# Changing an antibody Fv against a Pseudomonas variant SH3 domain-containing protein

A proline in one of the target's loops offered its rigid, nonpolar ring to a leucine and a phenylalanine of the starting antibody. The target was a variant SH3 domain-containing protein from Pseudomonas, possibly a single domain of it. All structures and binding changes described here were computed for each variant, not measured.

Target sequence: MKYVVIKSHRSEYPQPICFAKGALLTVGQRFEGHDGWQDWYLCSCQAQTPGWVPAQIIEALGVGQGRAREPYNAHELDVDPGQLIETLRALNGWYWCRRLSNGELGWLPGEVLHLQG

Starting Fv: VH: QVQLQESGPGLVKPSETLSLTCTVSGGSLDLYSHFLGWIRQPPGKGLEWIGSILLSNFTEYNPSLKSRVTISVDTSKNQFSLKMNSMTAADTAVYYCARLSLLGRGRFRRRPHFYIDYWGQGTLVTVSS VL: QSALTQPPSVSGAPGQRVAISCTGSSAKSGGGKVIHWYQQLPRTAPKLLIYGNNNRPSGVPDRFSGSQSGTSASLVITGLQPEDEADYFCQSTPNGILDQVFGTGTKVTVL

Here is the predicted structure of the unmutated complex.
Amino acid sequence: MKYVVIKSHRSEYPQPICFAKGALLTVGQRFEGHDGWQDWYLCSCQAQTPGWVPAQIIEALGVGQGRAREPYNAHELDVDPGQLIETLRALNGWYWCRRLSNGELGWLPGEVLHLQG
Amino acid sequence: QVQLQESGPGLVKPSETLSLTCTVSGGSLDLYSHFLGWIRQPPGKGLEWIGSILLSNFTEYNPSLKSRVTISVDTSKNQFSLKMNSMTAADTAVYYCARLSLLGRGRFRRRPHFYIDYWGQGTLVTVSS
Amino acid sequence: QSALTQPPSVSGAPGQRVAISCTGSSAKSGGGKVIHWYQQLPRTAPKLLIYGNNNRPSGVPDRFSGSQSGTSASLVITGLQPEDEADYFCQSTPNGILDQVFGTGTKVTVL
């Protein structure tokens, strides 16, 4: 599906967490979610800056410990109105997107996107 | 109820290293739920953040102190510690350990904000020859 | 480093209202928009009074309230009591996720 950006978005996380399937995670405090993604957890993976990880990604191994069920990349796109976007996956009101102008991949919240006719 | 207690020397000579330990009681020092920090207060003055640790392995330090501070956690002993090198008279202060809690807002659009929900009782450290 | 400025002192008679301002240099980093407050009774450790601008933890009387607008926050004490005589500090996280900046502190005196 193709979208146009209608509202600017900027990431607040300069070093978003990223890991492969099977990566060991330190799993911290839960953050309450909405819209089918009930739980997000603050996690760390090796020396990376901690970031929010959807509970669906985490296989629990015990208190404070988990393993990645699939690859995850928390990178968000920085966008301005008028940019053209292709969506590839949707999770809890966020879309994994490709910017058409340069091919860059990253998450955007659905509220900044408008379906292009 | 969670309680925090600082322990370590009350007197440190100039140029030496301060080593303090904070013991958590009335609960578990659980990486899953706890974020930990150190704050100091020179006599008659305000509060200064020294540094904090998340998930036992991610630290941030006050930039003015960063070159001489290390914070670490020992979950097996319900303890975390502060080391501060090259002490001077300006470092004389009451040192507090603290547990931080996450404000549960602004996850995807705003960075997390932490507040201190429990303070230790404080330990005075004097730097004097 | 960022600073949060508070008046050095405020005073009031029992039953009166006092307000303590906490002013940052910027509202940009989110730290200036989210303020926490601590009460430090004489010769004791600080304790949490208000978090997230206006939330009271259990056990804090409802005469304490907080608000935030722009680069400034305010702690208000209504119905001032003698036991409210203490130092009060605001706190924000202006730059990092763990970075903490405390206000300069305000002594409240009950006349």
């Amino acid at each position: 599906m193709k979208y146009v950006v209608i509202k600017s978005h900027r990431s607040e996380y300069p070093q978003p967490i990223c890991f492969a399937k099977g990566a060991l995670l330190t799993v911290g405090q839960r953050f309450e979610g909405h819209d089918g993604w009930q739980d997000w957890y603050l996690c760390s993976c090796q020396a990376q800056t901690p970031g929010w990880v959807p509970a669906q990604i985490i296989e629990a191994l015990g208190v404070g410990q988990g393993r990645a069920r699939e690859p995850y990349n928390a990178h968000e796109l920085d966008v301005d109105p008028g940019q053209l976007i292709e969506t590839l996956r949707a999770l809890n009101g966020w879309y994994w997107c490709r910017r058409l102008s340069n091919g860059e991949l990253g998450w955007l919240p659905g509220e900044v996107l408008h379906l292009q006719g | 109820q969670v309680q925090l207690q600082e322990s370590g020397p009350g007197l440190v000579k100039p140029s030496e290293t301060l080593s303090l330990t904070c013991t958590v009681s009335g609960g578990s020092l659980d990486l899953y739920s706890h974020f930990l920090g150190w704050i100091r207060q020179p006599p008659g003055k305000g509060l200064e953040w020294i540094g904090s640790i998340l998930l036992s392995n991610f630290t941030e330090y006050n930039p003015s102190l960063k070159s001489r501070v290390t914070i670490s956690v020992d979950t097996s002993k319900n303890q975390f510690s502060l080391k501060m090198n090259s002490m001077t008279a300006a470092d004389t202060a009451v040192y507090y350990c603290a547990r931080l809690s996450l404000l549960g807002r602004g996850r995807f659009r705003r960075r997390p904000h932490f507040y201190i929900d429990y303070w230790g009782q404080g330990t005075l450290v004097t730097v004097s020859s | 480093q960022s600073a949060l400025t508070q008046p050095p002192s405020v005073s009031g008679a029992p039953g009166q209202r006092v307000a303590i301002s906490c002013t940052g240099s910027s509202a940009k980093s989110g730290g200036g928009k989210v303020i926490h407050w601590y009460q430090q009774l004489p010769r004791t450790a600080p304790k949490l009074l208000i978090y997230g601008n206006n939330n009271r933890p259990s056990g804090v009387p409802d005469r304490f309230s907080g608000s935030q607008s722009g680069t400034s926050a305010s702690l208000v004490i209504t119905g001032l009591q003698p036991e409210d005589e203490a130092d009060y500090f605001c706190q924000s996280t202006p730059n990092g996720i763990l970075d903490q900046v405390f206000g300069t502190g305000t002594k409240v005196t009950v006349l």

Numbering runs sequentially along each chain. Heavy-chain CDR-H2 lay against that proline, target Pro50, while CDR-H3 reached target Glu12, Glu111 and several aromatic residues. Each step modified the working design, the best one so far.

## Step 1: heavy-chain Y32K

Heavy-chain Tyr32, in CDR-H1, rested against target Gly64. Binding with Y32K was predicted to hold. The lysine found no lasting partner, which suggested that the ring had contributed little. Tyrosine stayed.

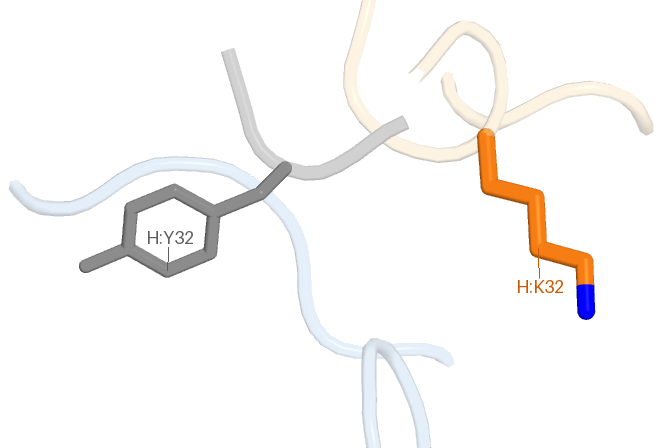
Heavy-chain Y32K is shown with the old side chain gray and the new one orange; target residues, blue in close-ups, are too distant to appear. Here and below, any dashes link polar atoms that lie close in one sampled model; the text counts only contacts that most of the models share.

## Step 2: heavy-chain L55I, F58L and L102N

In heavy-chain CDR-H2, Leu55 touched target Cys43, and Phe58 covered target Thr49 and Pro50. Leu102, in CDR-H3, met target Trp52. Modelling the three changes suggested poorer binding, and they were dropped.

The variant could not be placed reliably on the target. Losing nonpolar surface may have hurt, but this step could not separate the changes.

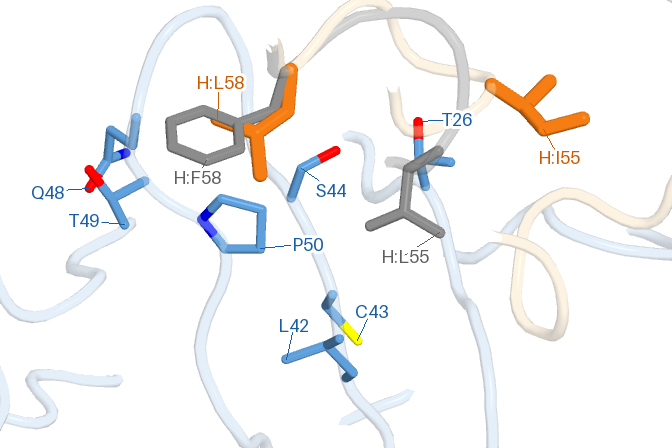
Heavy-chain F58L and L55I are overlaid on the earlier pose near target Cys43, Thr49 and Pro50.

## Step 3: heavy-chain R110F

Heavy-chain Arg110, in CDR-H3, had a backbone hydrogen bond with target Glu12. The R110F variant was predicted to be a better binder than the working design, and replaced it.

The pose shifted. Phe110 settled against target Trp40, Ala74, Glu76, Trp94 and Trp107, and heavy-chain Pro112 reached target Leu42. A phenyl ring is easier to strip of water than a charged side chain, which plausibly suited this tryptophan-rich patch.

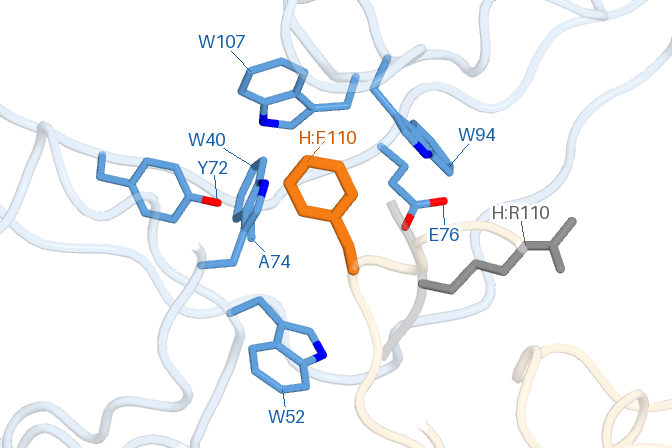
Heavy-chain R110F appears in the new pose with target Trp40, Trp94 and Trp107.

## Step 4: heavy-chain L54R and F110S

Heavy-chain Leu54, in CDR-H2, lay on target Leu42 and Pro50, while Phe110 occupied the tryptophan patch. With L54R and F110S, predicted recognition of the target was far poorer, so neither was kept.

No dependable pose emerged. Both changes put polar groups where hydrophobic ones had packed, and either could have caused the loss.

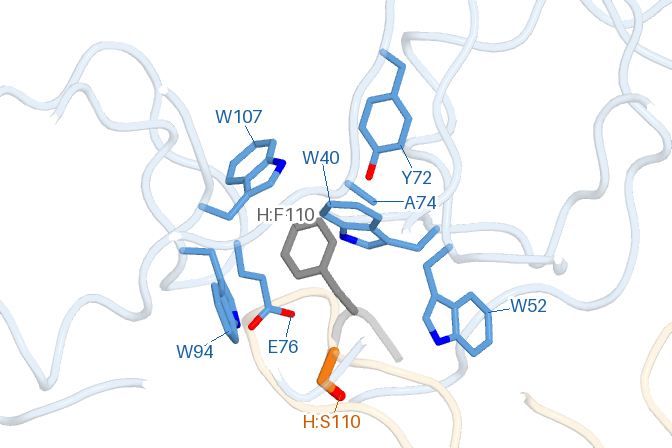
Heavy-chain F110S is overlaid on the earlier pose beside target Trp40, Trp94 and Trp107.

## Step 5: heavy-chain L54F and L102R

Heavy-chain Leu54 still touched target Leu42 and Pro50, and Leu102 contacted target Gln29 and Trp52. Predicted affinity with L54F and L102R fell sharply, and both leucines stayed.

The new contacts were uncertain. A rigid ring might have crowded the proline, or arginine might have brought an unpaired charge into the interface.

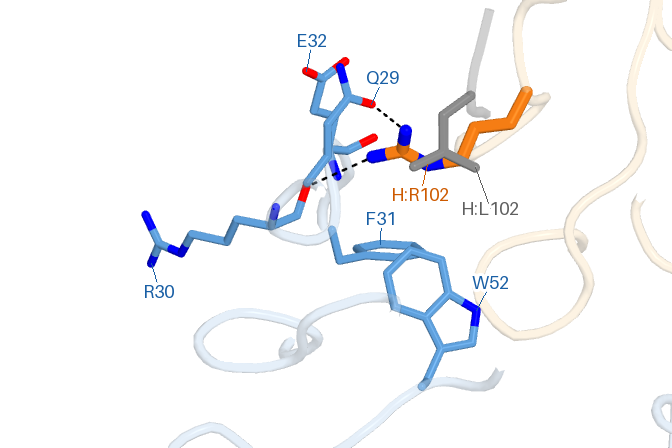
Heavy-chain L102R is shown with target Gln29, Phe31 and Trp52.

## Step 6: heavy-chain L55I

Heavy-chain Leu55 now leaned on target Pro50. Binding with L55I alone was predicted to worsen, and the change was discarded.

There was no trustworthy pose to inspect. Isoleucine matches leucine in size and is similarly hydrophobic, but it branches nearer the backbone, so shape probably mattered here.

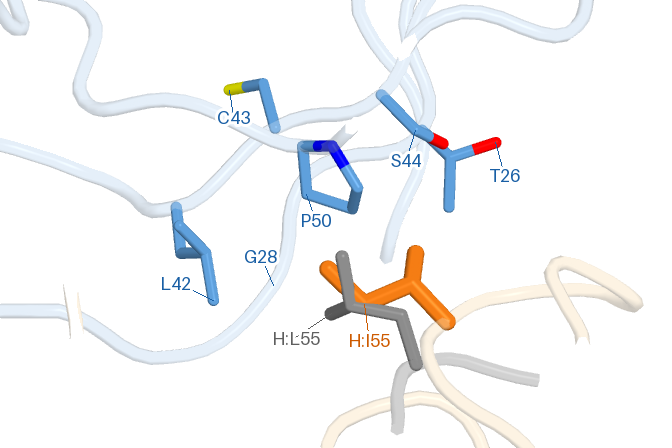
Heavy-chain L55I is shown near target Cys43, Ser44 and Pro50.

## Step 7: heavy-chain L103Y

Heavy-chain Leu103, in CDR-H3, only grazed target Phe31. Modelling L103Y suggested essentially unchanged binding, and leucine remained.

The tyrosine made no persistent contact. Elsewhere, heavy-chain Arg107 gained a salt bridge to target Glu111, and heavy-chain Arg109 hydrogen-bonded to target Tyr72 and the Ala74 backbone. Heavy-chain Phe110 left its tryptophans, so gains and losses may have cancelled.

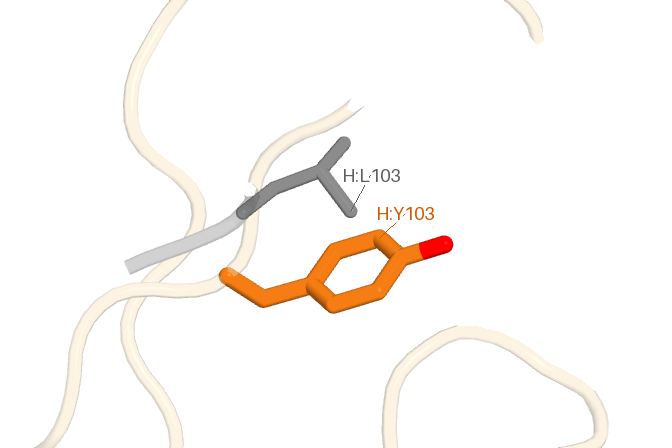
Heavy-chain L103Y is shown with no target residue near enough to draw.

## Step 8: heavy-chain L55N

Heavy-chain Leu55, against target Pro50, became asparagine. This variant was predicted to be a worse binder than the working design and was set aside.

Its placement was unresolved. Asparagine branches where leucine does but is polar. Together with L55I, this implied that the position needed both leucine's shape and its hydrophobicity.

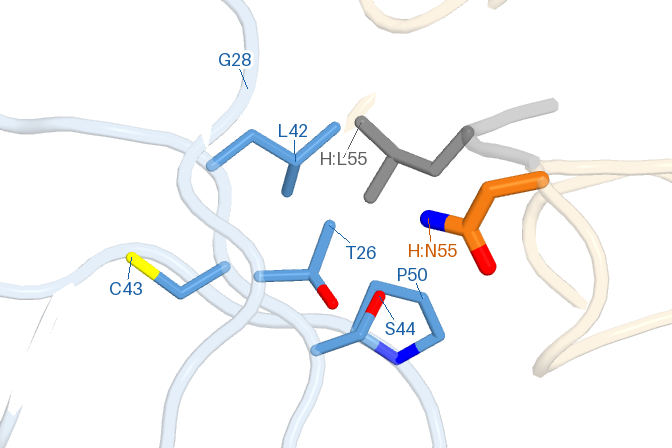
Heavy-chain L55N is shown near target Thr26, Cys43 and Pro50.

## Step 9: heavy-chain L103I

Heavy-chain Leu103, at the edge of target Phe31, became isoleucine. Predicted recognition of the target was intact. Isoleucine merely brushed the same ring, and this position seemed to carry little of the interface. The working design kept leucine.

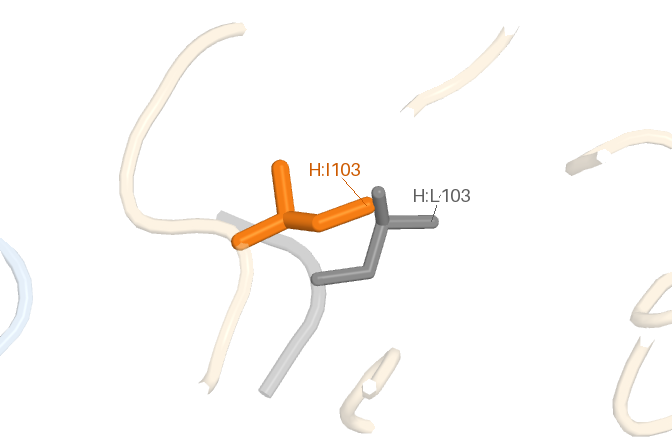
Heavy-chain L103I appears without any target residue in drawing range.

## Step 10: heavy-chain S56G and F58Y, light-chain I97F

Heavy-chain Ser56, in CDR-H2, had no stable target contact. Heavy-chain Phe58 and light-chain Ile97, in CDR-L3, both lay on target Thr49 and Pro50. Predicted affinity for the triple variant rose, and all three changes were carried forward.

Both new rings kept those contacts, and Tyr58 added target Gln48. Gly56 stayed out of contact, while heavy-chain Phe110 lost target Trp40, Trp94 and Trp107. Aromatic faces pack well on proline, and glycine may have relaxed the loop, but no single change could be credited.

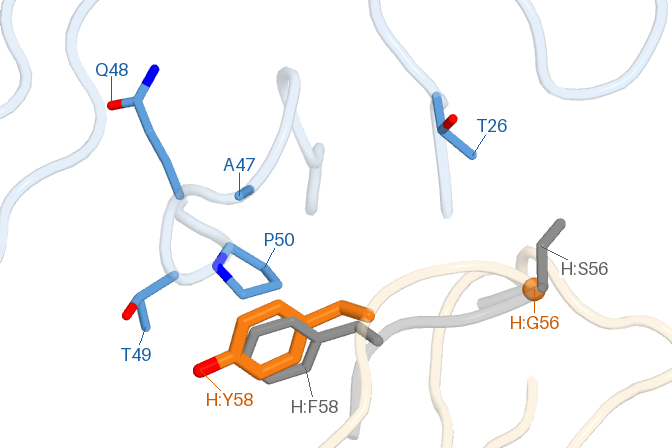
Heavy-chain F58Y and S56G are shown with target Gln48, Thr49 and Pro50.

## Step 11: heavy-chain R105N and light-chain F97Y

Heavy-chain Arg105, in CDR-H3, skimmed target Phe31, and light-chain Phe97 covered target Thr49 and Pro50. Binding with R105N and F97Y was predicted to worsen, so both were dropped.

Asn105 still skimmed Phe31. Tyr97 kept its packing, reached target Tyr13 and hydrogen-bonded to the Pro50 backbone. However, heavy-chain Tyr32 lost a backbone hydrogen bond with target Gln29 and its contacts with Val63 and Gly64. Those losses, or removal of the positive charge, may have outweighed the local gain.

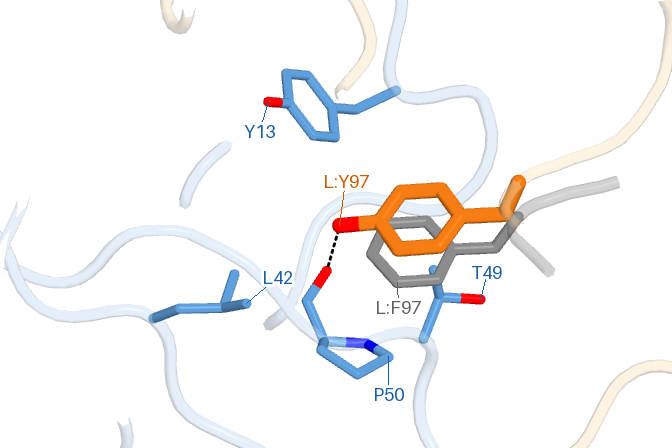
Light-chain F97Y is shown with target Tyr13, Leu42, Thr49 and Pro50.

## Step 12: heavy-chain Y58H

Heavy-chain Tyr58 spanned target Gln48, Thr49 and Pro50. Modelling Y58H suggested poorer binding, and tyrosine stayed.

Histidine retained only Pro50. Hydrogen bonds from heavy-chain Tyr32 and Asn57 to target Gln29 and Thr26, respectively, disappeared, although heavy-chain Leu102 gained contact with Gln29. The smaller, more polar ring probably covered the target loop less well.

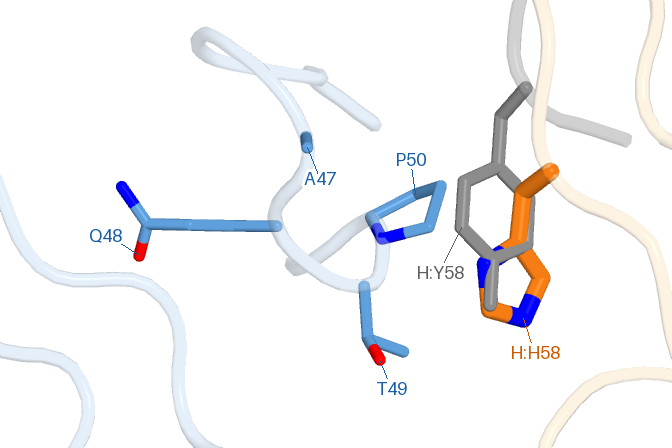
Heavy-chain Y58H is shown beside target Ala47, Gln48, Thr49 and Pro50.

## Step 13: heavy-chain F35Y and L55K

Heavy-chain Phe35, in CDR-H1, touched target Leu42, and heavy-chain Leu55 now sat on target Thr26, Cys43 and Ser44. The variant with F35Y and L55K was predicted to bind less well than the working design and was not kept.

No reliable arrangement was found. Lysine's charge likely suited this spot poorly, consistent with the earlier preference for leucine, though the added hydroxyl could also have contributed.

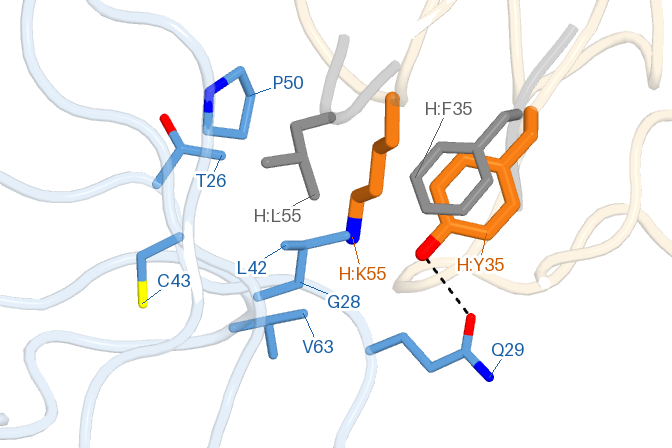
Heavy-chain L55K and F35Y are shown near target Thr26, Leu42 and Cys43.

## Step 14: heavy-chain L55E, G106R and R111D

Heavy-chain Leu55 lay on the same strand residues. In CDR-H3, Gly106 scarcely reached target Phe31, and Arg111 rested on target Glu12 and Tyr13. With all three changed, predicted recognition was far poorer, and the working design stood.

The pose was too uncertain to read. Aspartate may have been repelled by Glu12, glutamate may have been costly to bury, and replacing glycine may have constrained the loop.

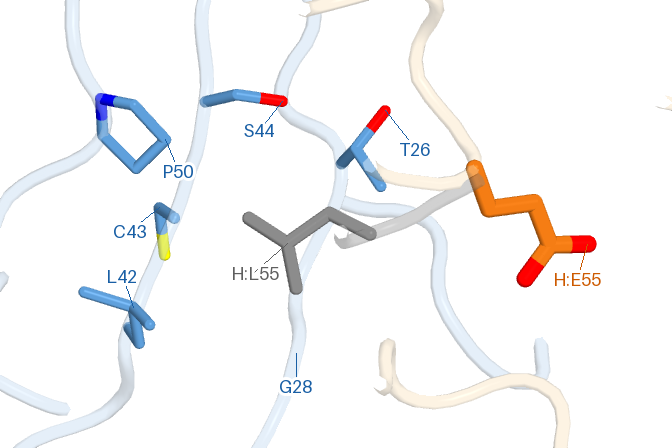
Heavy-chain L55E is shown near target Thr26, Cys43 and Ser44.

## Step 15: heavy-chain G104V and F108I

In heavy-chain CDR-H3, Gly104 hardly met target Phe31, while Phe108 contacted target Trp37, Trp94, Pro109 and Glu111. Predicted affinity with G104V and F108I rose greatly, and both were adopted.

Val104 packed against Phe31. Ile108 nestled among target Phe31, Trp40, Trp52 and Trp94, with a backbone hydrogen bond to Tyr13. Heavy-chain Gly106 and Arg109 gained hydrogen bonds to target His34 and His9, respectively. Target Gln29 gained contact with heavy-chain Leu102 but lost its bond to heavy-chain Tyr32. The branched side chains probably fitted the aromatic cluster more closely, although their separate contributions were unknown.

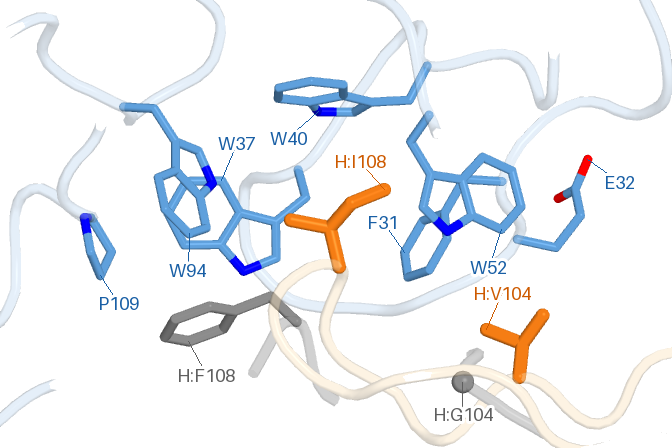
Heavy-chain F108I and G104V are shown with target Phe31, Trp40, Trp52 and Trp94.

## The resulting design

The best design carried heavy-chain S56G, F58Y, G104V, F108I and R110F with light-chain I97F. It was predicted to bind far better than the start, with moderate confidence in the modelled interface.

Final Fv: VH: QVQLQESGPGLVKPSETLSLTCTVSGGSLDLYSHFLGWIRQPPGKGLEWIGSILLGNYTEYNPSLKSRVTISVDTSKNQFSLKMNSMTAADTAVYYCARLSLLVRGRIRFRPHFYIDYWGQGTLVTVSS VL: QSALTQPPSVSGAPGQRVAISCTGSSAKSGGGKVIHWYQQLPRTAPKLLIYGNNNRPSGVPDRFSGSQSGTSASLVITGLQPEDEADYFCQSTPNGFLDQVFGTGTKVTVL

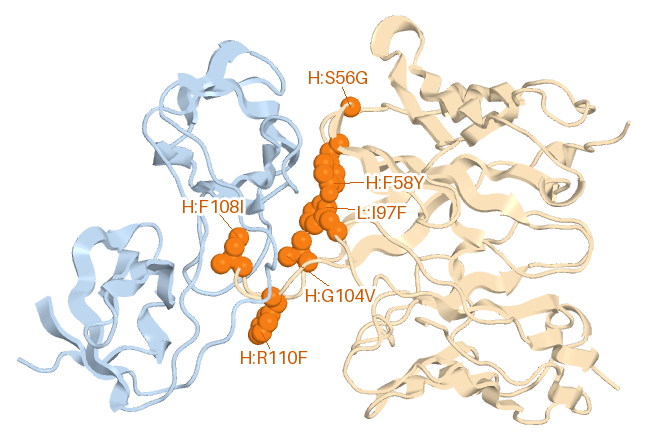
The final complex shows the target in pale blue, the binder in pale orange and the changed side chains as orange spheres.

## What this target wanted from a binder

The predictions favored nonpolar coverage of two patches. Around target Pro50 and the neighboring strands, they favored leucines at heavy-chain 54 and 55, tyrosine at heavy-chain 58 and phenylalanine at light-chain 97. Single changes supported Leu55 over isoleucine or asparagine, and Tyr58 over histidine. The other preferences rested on combined changes.

At target Phe31, Trp40, Trp52 and Trp94, they favored aliphatic side chains: heavy-chain Leu102, with Val104 and Ile108 as a pair. Phenylalanine was preferred to arginine at heavy-chain 110, although it ended beside target Glu12 and Tyr13, away from its first contacts. Arginines complemented the nearby acids, with final salt bridges from heavy-chain Arg105 to target Glu12, and from heavy-chain Arg107 and Arg109 to target Glu111.

Heavy-chain 32 and 103 tolerated the replacements tried. The predictions disfavored variants that put polar or charged residues at heavy-chain 54, 55 or 102, and, less certainly, an acid next to target Glu12.